# Recognition of a Bacterial STAS/SEC14 Domain by a Minibinder

A loop tryptophan sat among helices studded with lysine and arginine at the binding site of the target, a bacterial STAS/SEC14 domain-containing protein. A 91-residue minibinder was varied against this site. Every structure and effect described here was computed by a predictive model, and none was measured.

Target sequence: MTIDVKGWPIVQMCFRGVITQPQFEHWLATLTDCIARNEPFAVITLSEEPLTLPDGYRQLEAVWYKQYKQPFASACKGLARIASDDAQFAKLNTPAMHKAWGCPYFVCRDLASAERWAAEQL

Starting binder: MTEKQKELKKIAEDLEKIIKELNKEAEAPGSPLAAALKEIEEEFEAEVAAAQAAGDDERTIMVILFYIISYAMPPDPRFENLIERLDKLLQ

The predicted pose of the binder on its target:
């Protein structure tokens, strides 16, 4: 499974392998479904190498965010990102990145930390 | 105009160029995607101009960040450069 989504109200999303455009669009639809539940939730994201995203994914995501960024930020009570190494941790864990998401934001190195933090936001 | 406001204006101009370049790469002429991407370009330009006209630095930063993450945070030196410059302004 290239995009594996599981759990509620802590939604864990894992990205790996060669992601096709239909798989990426399905993932965006899954995010839309999370919002449509009208209940607080938290998201944990992690990625495995190698990871290839489909051509035009940035544009697909931009169109989705145009419609859903504000509803997402209202419904999502926390976004935890698991960094694979210290360099990624430093890139993800900056003041600008903490402002960007519009919800509480956490960067960590392991799933247990992400789960504990996400539970605290709910 | 403050030095922070001058740098924010330059970051916004650079982001506008990056967005236009990316949208051109993905564009199938006449498609619904092309129309939606054109709207995003126009909305970005209008929103950042409105925030700057109001002299609202926080709002300007938030508009820029919204459009950066709208195009995902993959490893792309152009977006990483903009984030680094924004972080310097937030320090």
């Amino acid at each position: 499974m290239t995009i594996d989504v599981k759990g509620w109200p802590i939604v864990q999303m894992c990205f790996r392998g060669v992601i096709t455009q239909p798989q990426f669009e399905h993932w965006l639809a899954t995010l839309t479904d999370c919002i449509a539940r009208n209940e607080p939730f938290a998201v944990i994201t992690l990625s495995e190498e190698p990871l290839t995203l489909p051509d035009g994914y940035r544009q697909l995501e931009a169109v989705w965010y145009k419609q859903y960024k504000q509803p997402f930020a209202s419904a999502c009570k926390g976004l935890a990102r698991i960094a694979s190494d210290d360099a990624q941790f430093a890139k993800l864990n900056t003041p600008a990145m903490h402002k960007a998401w519009g919800c509480p934001y956490f960067v960590c190195r392991d799933l247990a930390s992400a789960e504990r933090w996400a539970a605290e936001q709910l | 105009m403050t030095e922070k406001q001058k740098e924010l204006k330059k970051i916004a101009e650079d982001l506008e160029k990056i967005i236009k370049e990316l949208n051109k790469e993905a564009e199938a002429p006449g498609s619904p995607l092309a129309a939606a991407l054109k709207e995003i370009e126009e909305e970005f330009e209008a929103e950042v101009a409105a925030a700057q006209a109001a002299g609202d630095d926080e709002r300007t930063i938030m508009v820029i960040l919204f459009y950066i993450i709208s195009y995902a945070m993959p490893p792309d030196p152009r977006f990483e450069n903009l984030i680094e410059r924004l972080d310097k302004l937030l320090q």

The binder's third helix laid Leu65 and Ile69 against the target surface formed by Ala96, Ala100 and that tryptophan, Trp101. Its second helix ran past target Val63 and Lys66, and its fourth reached target Lys91 through Lys99. This design was the first lead.

## Round 1: Glu58Val/Tyr71Trp

In predicted binding, Glu58Val/Tyr71Trp made the binder inferior to the current lead. Valine gave up the third helix's salt bridge to target Lys99. Tyr71 had rested against target Arg58, Gln59 and Ala62, whereas the larger tryptophan met target Trp27, Tyr65, Phe72 and Trp101, among others, and the binder shifted. The new aromatic contacts apparently did not repay the losses, and both mutations were dropped.

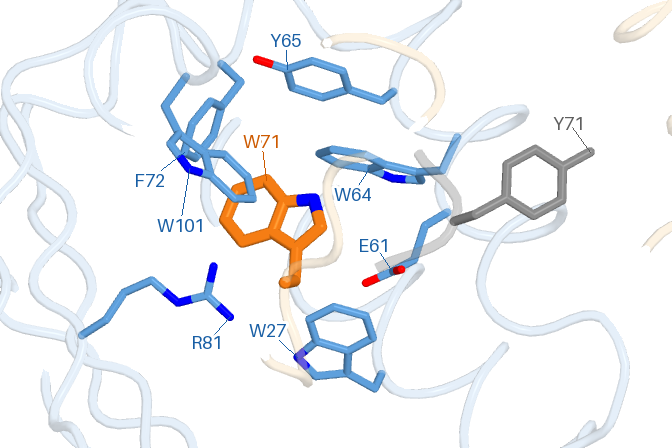
Tyr71Trp, with the old binder laid onto the new pose, shows the old side chain in gray, the new in orange, and target residues including Trp27, Tyr65 and Trp101 in blue. Dashes in these pictures mark polar contacts in a single prediction; the description keeps to bonds found in a majority of the models.

## Round 2: Glu43Met/Pro75Phe

With Glu43Met/Pro75Phe applied, predicted binding was greatly reduced, and the binder could not be placed reliably. Methionine could not reproduce the second-helix salt bridge from Glu43 to target Lys66. Pro75 had only grazed target Arg58, but its rigid ring may have shaped the binder's loop.

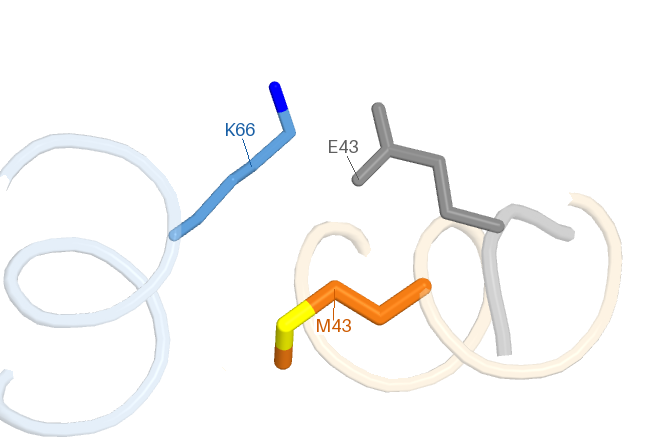
Glu43Met is laid onto the earlier pose beside target Lys66.

## Round 3: Leu37Trp/Glu43Asp

Introduced into the second helix, Leu37Trp/Glu43Asp roughly conserved the computed affinity, and the lead stood. Tryptophan leaned on target Gln59 as leucine had. The shorter aspartate lost its packing against target Lys66 but kept the salt bridge, suggesting that charge mattered more than length there.

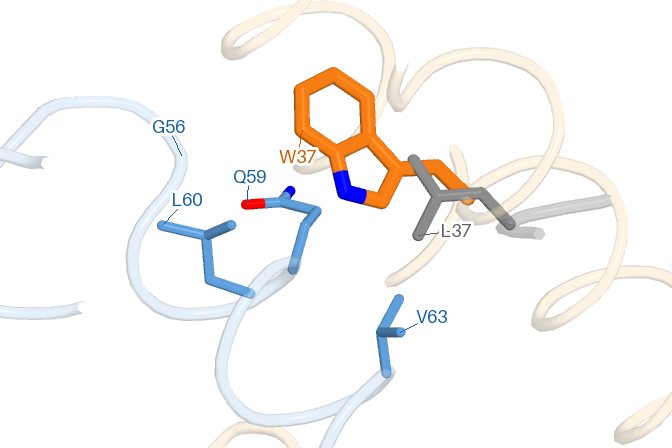
Leu37Trp is shown with target Gly56, Gln59, Leu60 and Val63.

## Round 4: Leu37Gln/Leu86Trp

Leu37Gln/Leu86Trp made the binder far inferior in modelled binding, leaving its position uncertain. Leu37 had touched target Gln59, while Leu86 in the fourth helix scarcely reached target Ala96. Such modest contacts did not explain the loss; added polarity or bulk may have disturbed the binder's own packing.

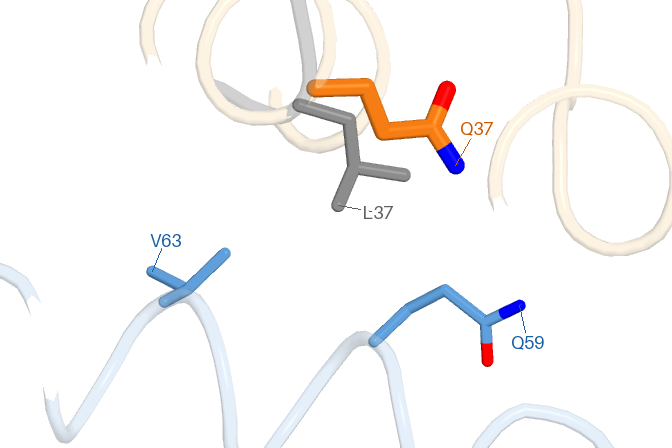
Leu37Gln is laid onto the earlier pose near target Gln59 and Val63.

## Round 5: Ser70Ala/Asp87Asn

With Ser70Ala/Asp87Asn, predicted binding was about maintained, and neither mutation was kept. Position 70 in the third helix hydrogen-bonded to target Ala62 through the backbone, so alanine could do likewise. In the fourth helix, asparagine preserved aspartate's hydrogen bonds to target Thr94 and the Ala96 backbone without carrying a charge.

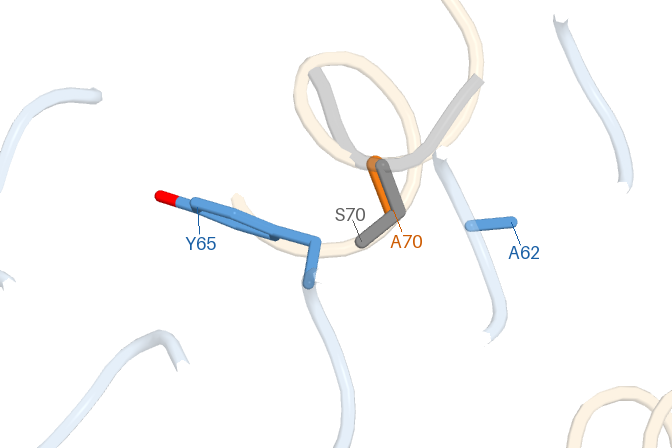
Ser70Ala is shown with target Ala62 and Tyr65.

## Round 6: Ile40Gln/Leu65Gln

Ile40Gln/Leu65Gln gave a severely compromised computed affinity and no dependable model of the complex. Ile40 in the second helix had covered target Ala62, Val63 and Lys66, and Leu65 had covered target Ala96, Lys99 and Ala100. Polar amides probably suited these largely hydrocarbon surfaces poorly, although neither mutation was tested alone.

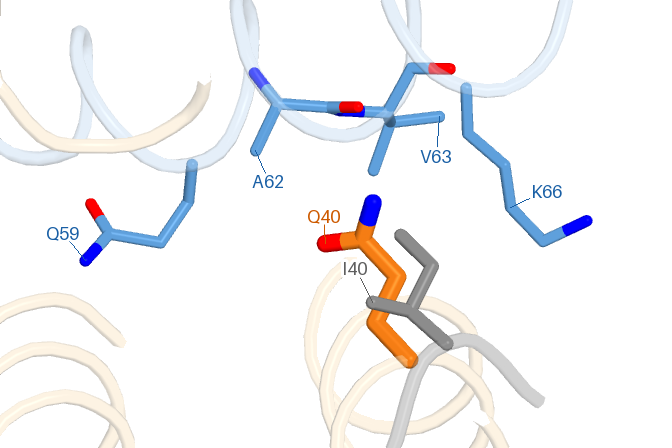
Ile40Gln is shown with target Gln59, Ala62, Val63 and Lys66.

## Round 7: Ala72His/Leu90Asp

In expected binding, Ala72His/Leu90Asp left the binder far below the current lead, without a trustworthy placement. Leu90, near the binder's end, had nestled against target Pro95, Ala96 and Lys99, where a carboxylate would presumably be costly to bury. Histidine might also have crowded the loop, where Ala72 had just brushed target Arg58 and Glu61.

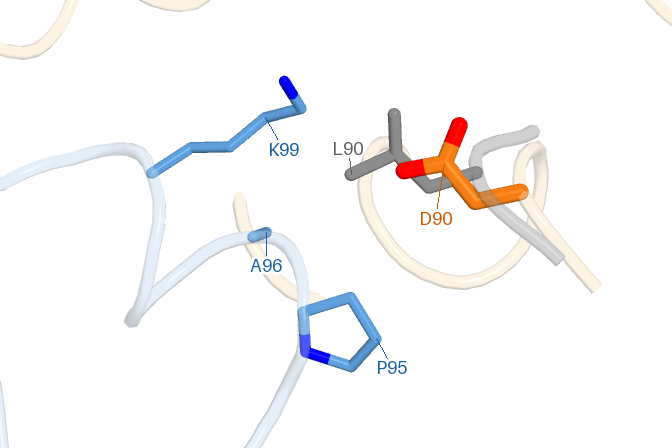
Leu90Asp is laid onto the earlier pose beside target Pro95, Ala96 and Lys99.

## Round 8: Leu37Ala/Phe66Met

With Leu37Ala/Phe66Met in place, modelled binding held about level, and the lead was unchanged. Even alanine reached target Gln59, so position 37 seemed undemanding about size. In the third helix, flexible methionine took over phenylalanine's contact with target Lys69 and also touched target Tyr65.

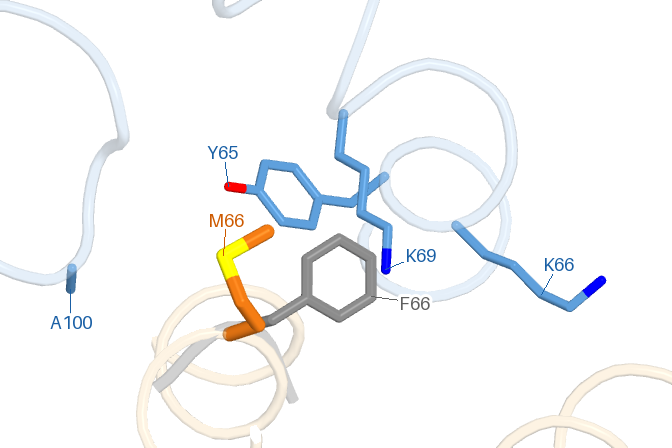
Phe66Met is shown with target Tyr65, Lys66, Lys69 and Ala100.

## Round 9: Met62Asp/Phe66Asp

Introduced into the third helix, Met62Asp/Phe66Asp improved the predicted affinity and gave the new lead. Met62 and Phe66 had simply lain against target Lys99 and Lys69, respectively, and each aspartate now formed a salt bridge with the corresponding lysine. Charge pairing was the likely benefit, though the two contributions could not be separated.

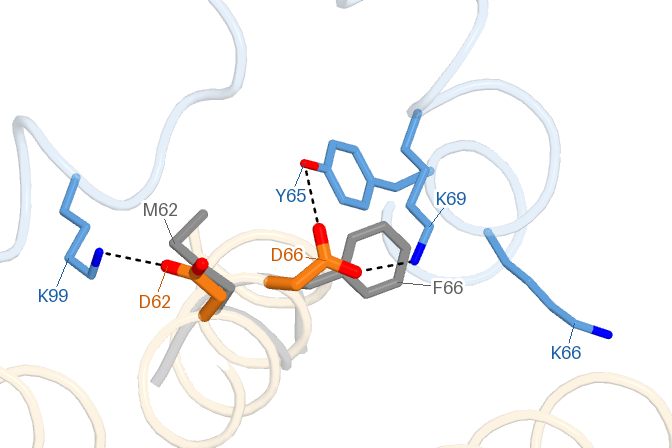
Met62Asp and Phe66Asp are shown with target Tyr65, Lys66, Lys69 and Lys99.

## Round 10: Leu22Phe/Ile69Ala

Leu22Phe/Ile69Ala made the binder inferior to the current lead in computed binding. Phe22 in the first helix kept the backbone hydrogen bond to target Gln59 and added contact with target Arg58. Ala69 still met target Tyr65 but lost target Ala100 and Trp101. Uncovering that nonpolar patch was a plausible cause.

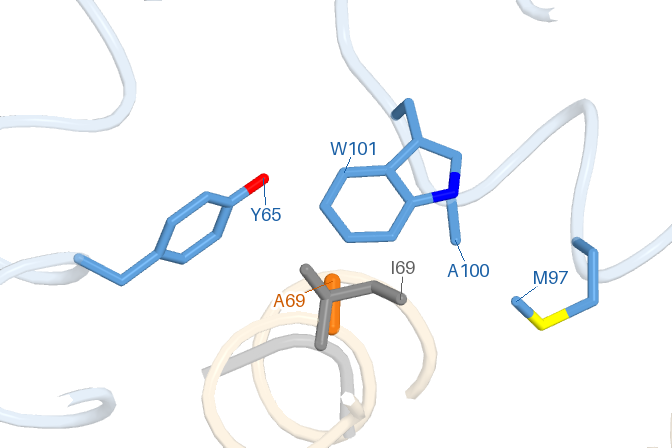
Ile69Ala is shown with target Tyr65, Met97, Ala100 and Trp101.

## Round 11: Leu65Asn/Leu90Met

With Leu65Asn/Leu90Met applied, predicted binding fell sharply. Met90 retained leucine's partners, whereas Asn65 lost target Lys99 and gained a hydrogen bond to the backbone of target Ala96. Together with round 6, this suggested that an amide was a poor substitute for hydrocarbon at position 65, even when hydrogen-bonded.

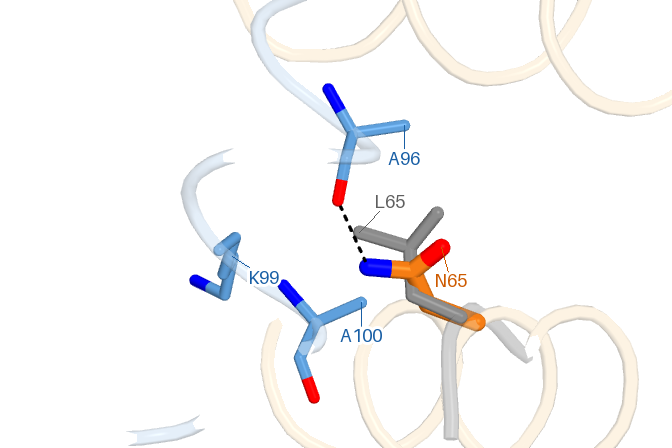
Leu65Asn is shown with target Ala96, Lys99 and Ala100.

## Round 12: Glu80Gln/Leu90Thr

Placed in the fourth helix, Glu80Gln/Leu90Thr compromised the modelled affinity. Glutamine stayed against target Lys91 but lost the salt bridge, and the smaller threonine no longer held target Pro95, Ala96 or Lys99. Either loss could have been responsible.

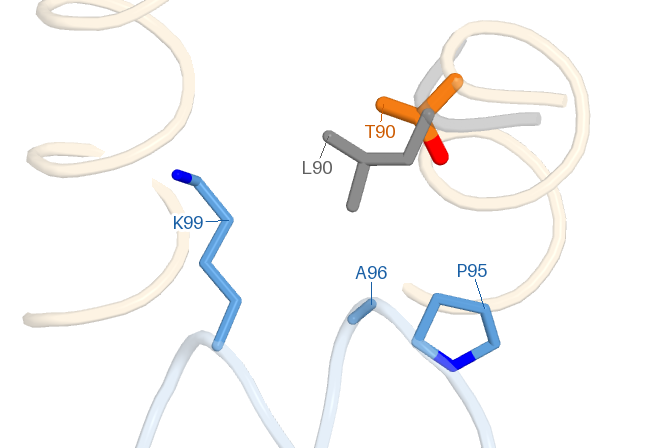
Leu90Thr is shown with target Pro95, Ala96 and Lys99.

## Round 13: Leu22Met/Asp76Glu

In predicted binding, Leu22Met/Asp76Glu was on par with the current lead, which was retained. Methionine preserved the backbone hydrogen bond to target Gln59, and the loop glutamate preserved the salt bridge to target Arg58. Both added packing against that arginine, but the second helix lost some contacts, perhaps offsetting any gain.

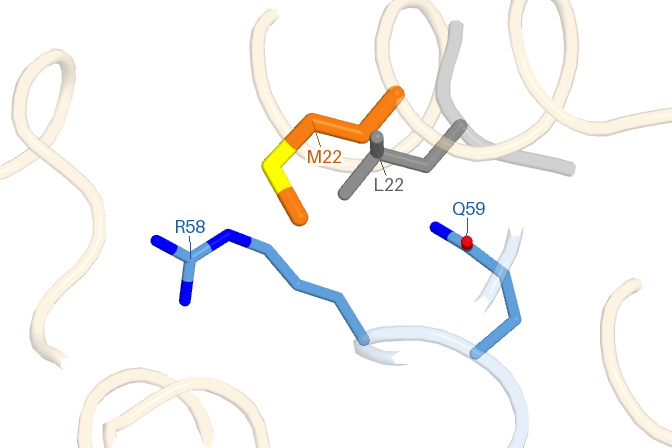
Leu22Met is shown with target Arg58 and Gln59.

## Round 14: Ile40Val/Asp87Tyr

With Ile40Val/Asp87Tyr, expected binding dropped steeply, and no reliable arrangement emerged. Valine offered less hydrocarbon to target Ala62, Val63 and Lys66. Tyrosine was probably too bulky to reproduce the hydrogen bonds that aspartate or asparagine had made to target Thr94 and Ala96.

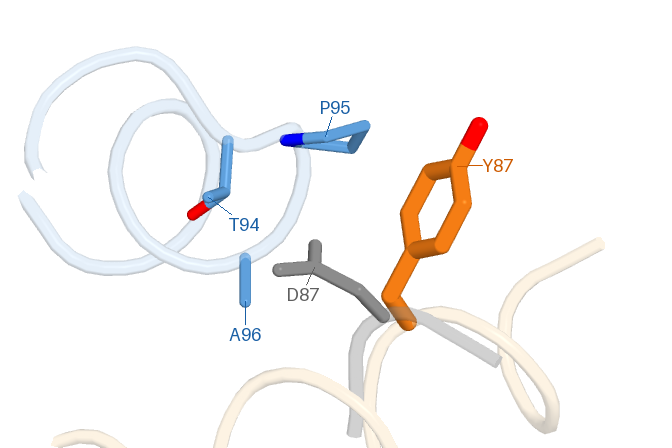
Asp87Tyr is shown with target Thr94, Pro95 and Ala96.

## Round 15: Ser70Ala/Asp87Asn

Introduced again, now into the round 9 lead, Ser70Ala/Asp87Asn roughly conserved the computed affinity and was not carried forward. The hydrogen bonds to target Ala62, Thr94 and Ala96 survived once more, suggesting that the serine hydroxyl and aspartate charge were dispensable.

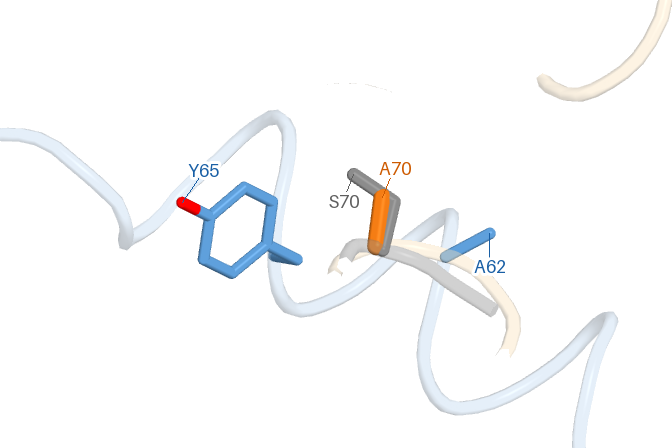
Ser70Ala is shown beside target Ala62 and Tyr65.

## Round 16: Asp66Phe/Arg78Lys

Asp66Phe/Arg78Lys made the binder superior in predicted binding and became the current lead. The restored Phe66 gave up the salt bridge to target Lys69 but stayed against it, so that charge pair was apparently unnecessary. In the loop, Lys78 settled against target Arg58, whereas Arg78 had lacked a steady partner. Nearby, binder Pro74 gained a backbone hydrogen bond to target Arg81 and contact with target Met97, so a reseated loop may have contributed.

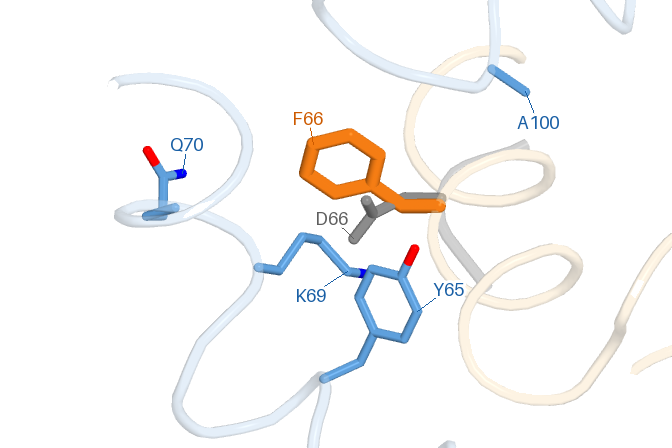
Asp66Phe is shown with target Tyr65, Lys69, Gln70 and Ala100.

## Round 17: Glu58Gln/Lys78Arg

With Glu58Gln/Lys78Arg applied, modelled binding was greatly reduced. Glutamine lost the salt bridge to target Lys99, as valine had in round 1. Arg78 brought its positive charge close to target Arg58, and binder Pro74 lost its new contacts with target Arg81 and Met97. Lost attraction and added repulsion may both have counted.

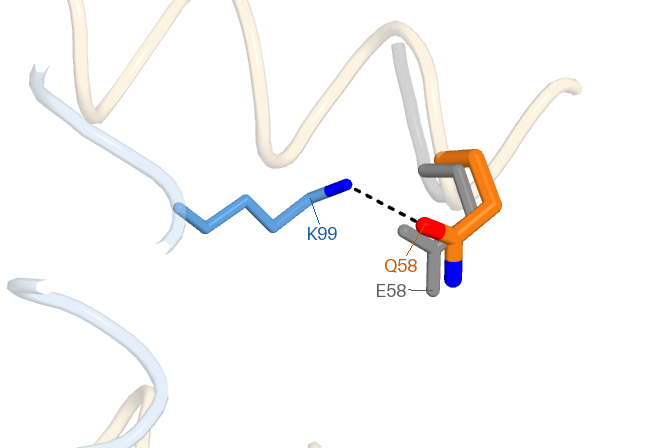
Glu58Gln is shown with target Lys99.

## The design and its site

The best design came from round 16. It differed from the start only by Met62Asp/Arg78Lys, yet was predicted to bind far better, with a confidently modelled interface.

Final binder: MTEKQKELKKIAEDLEKIIKELNKEAEAPGSPLAAALKEIEEEFEAEVAAAQAAGDDERTIDVILFYIISYAMPPDPKFENLIERLDKLLQ

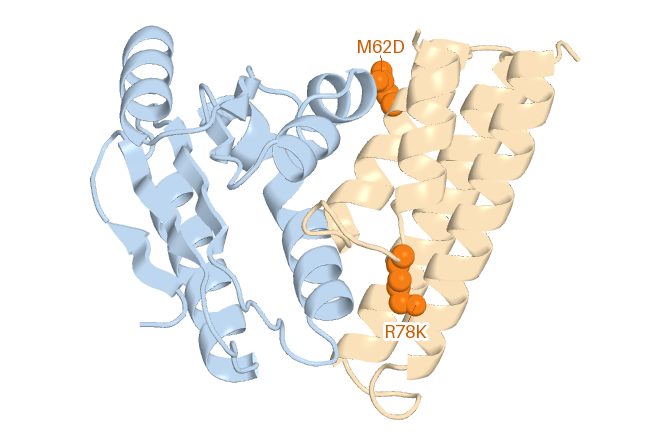
The final complex shows the target in pale blue and the binder in pale orange, with the Met62Asp and Arg78Lys side chains as orange spheres.

Because mutations came in pairs, preferences at single positions remained inferences. The predictions favored substantial nonpolar side chains at binder positions 40, 65, 69 and 90, covering the target patches around Val63, Ala96 and Trp101. Around these, they favored acids: positions 58 and 62 facing target Lys99, 43 facing target Lys66, 76 facing target Arg58 and 80 facing target Lys91. They also favored a compact hydrogen-bonding residue at 87, and phenylalanine at 66 combined with lysine at 78. Serine or alanine served at 70, and position 37 accepted nonpolar residues of very different sizes.

The changes to avoid, by the same predictions, were shrinking the nonpolar anchors or making them polar, neutralizing the acids at 43, 58 or 80, and adding bulk at 71 or 87.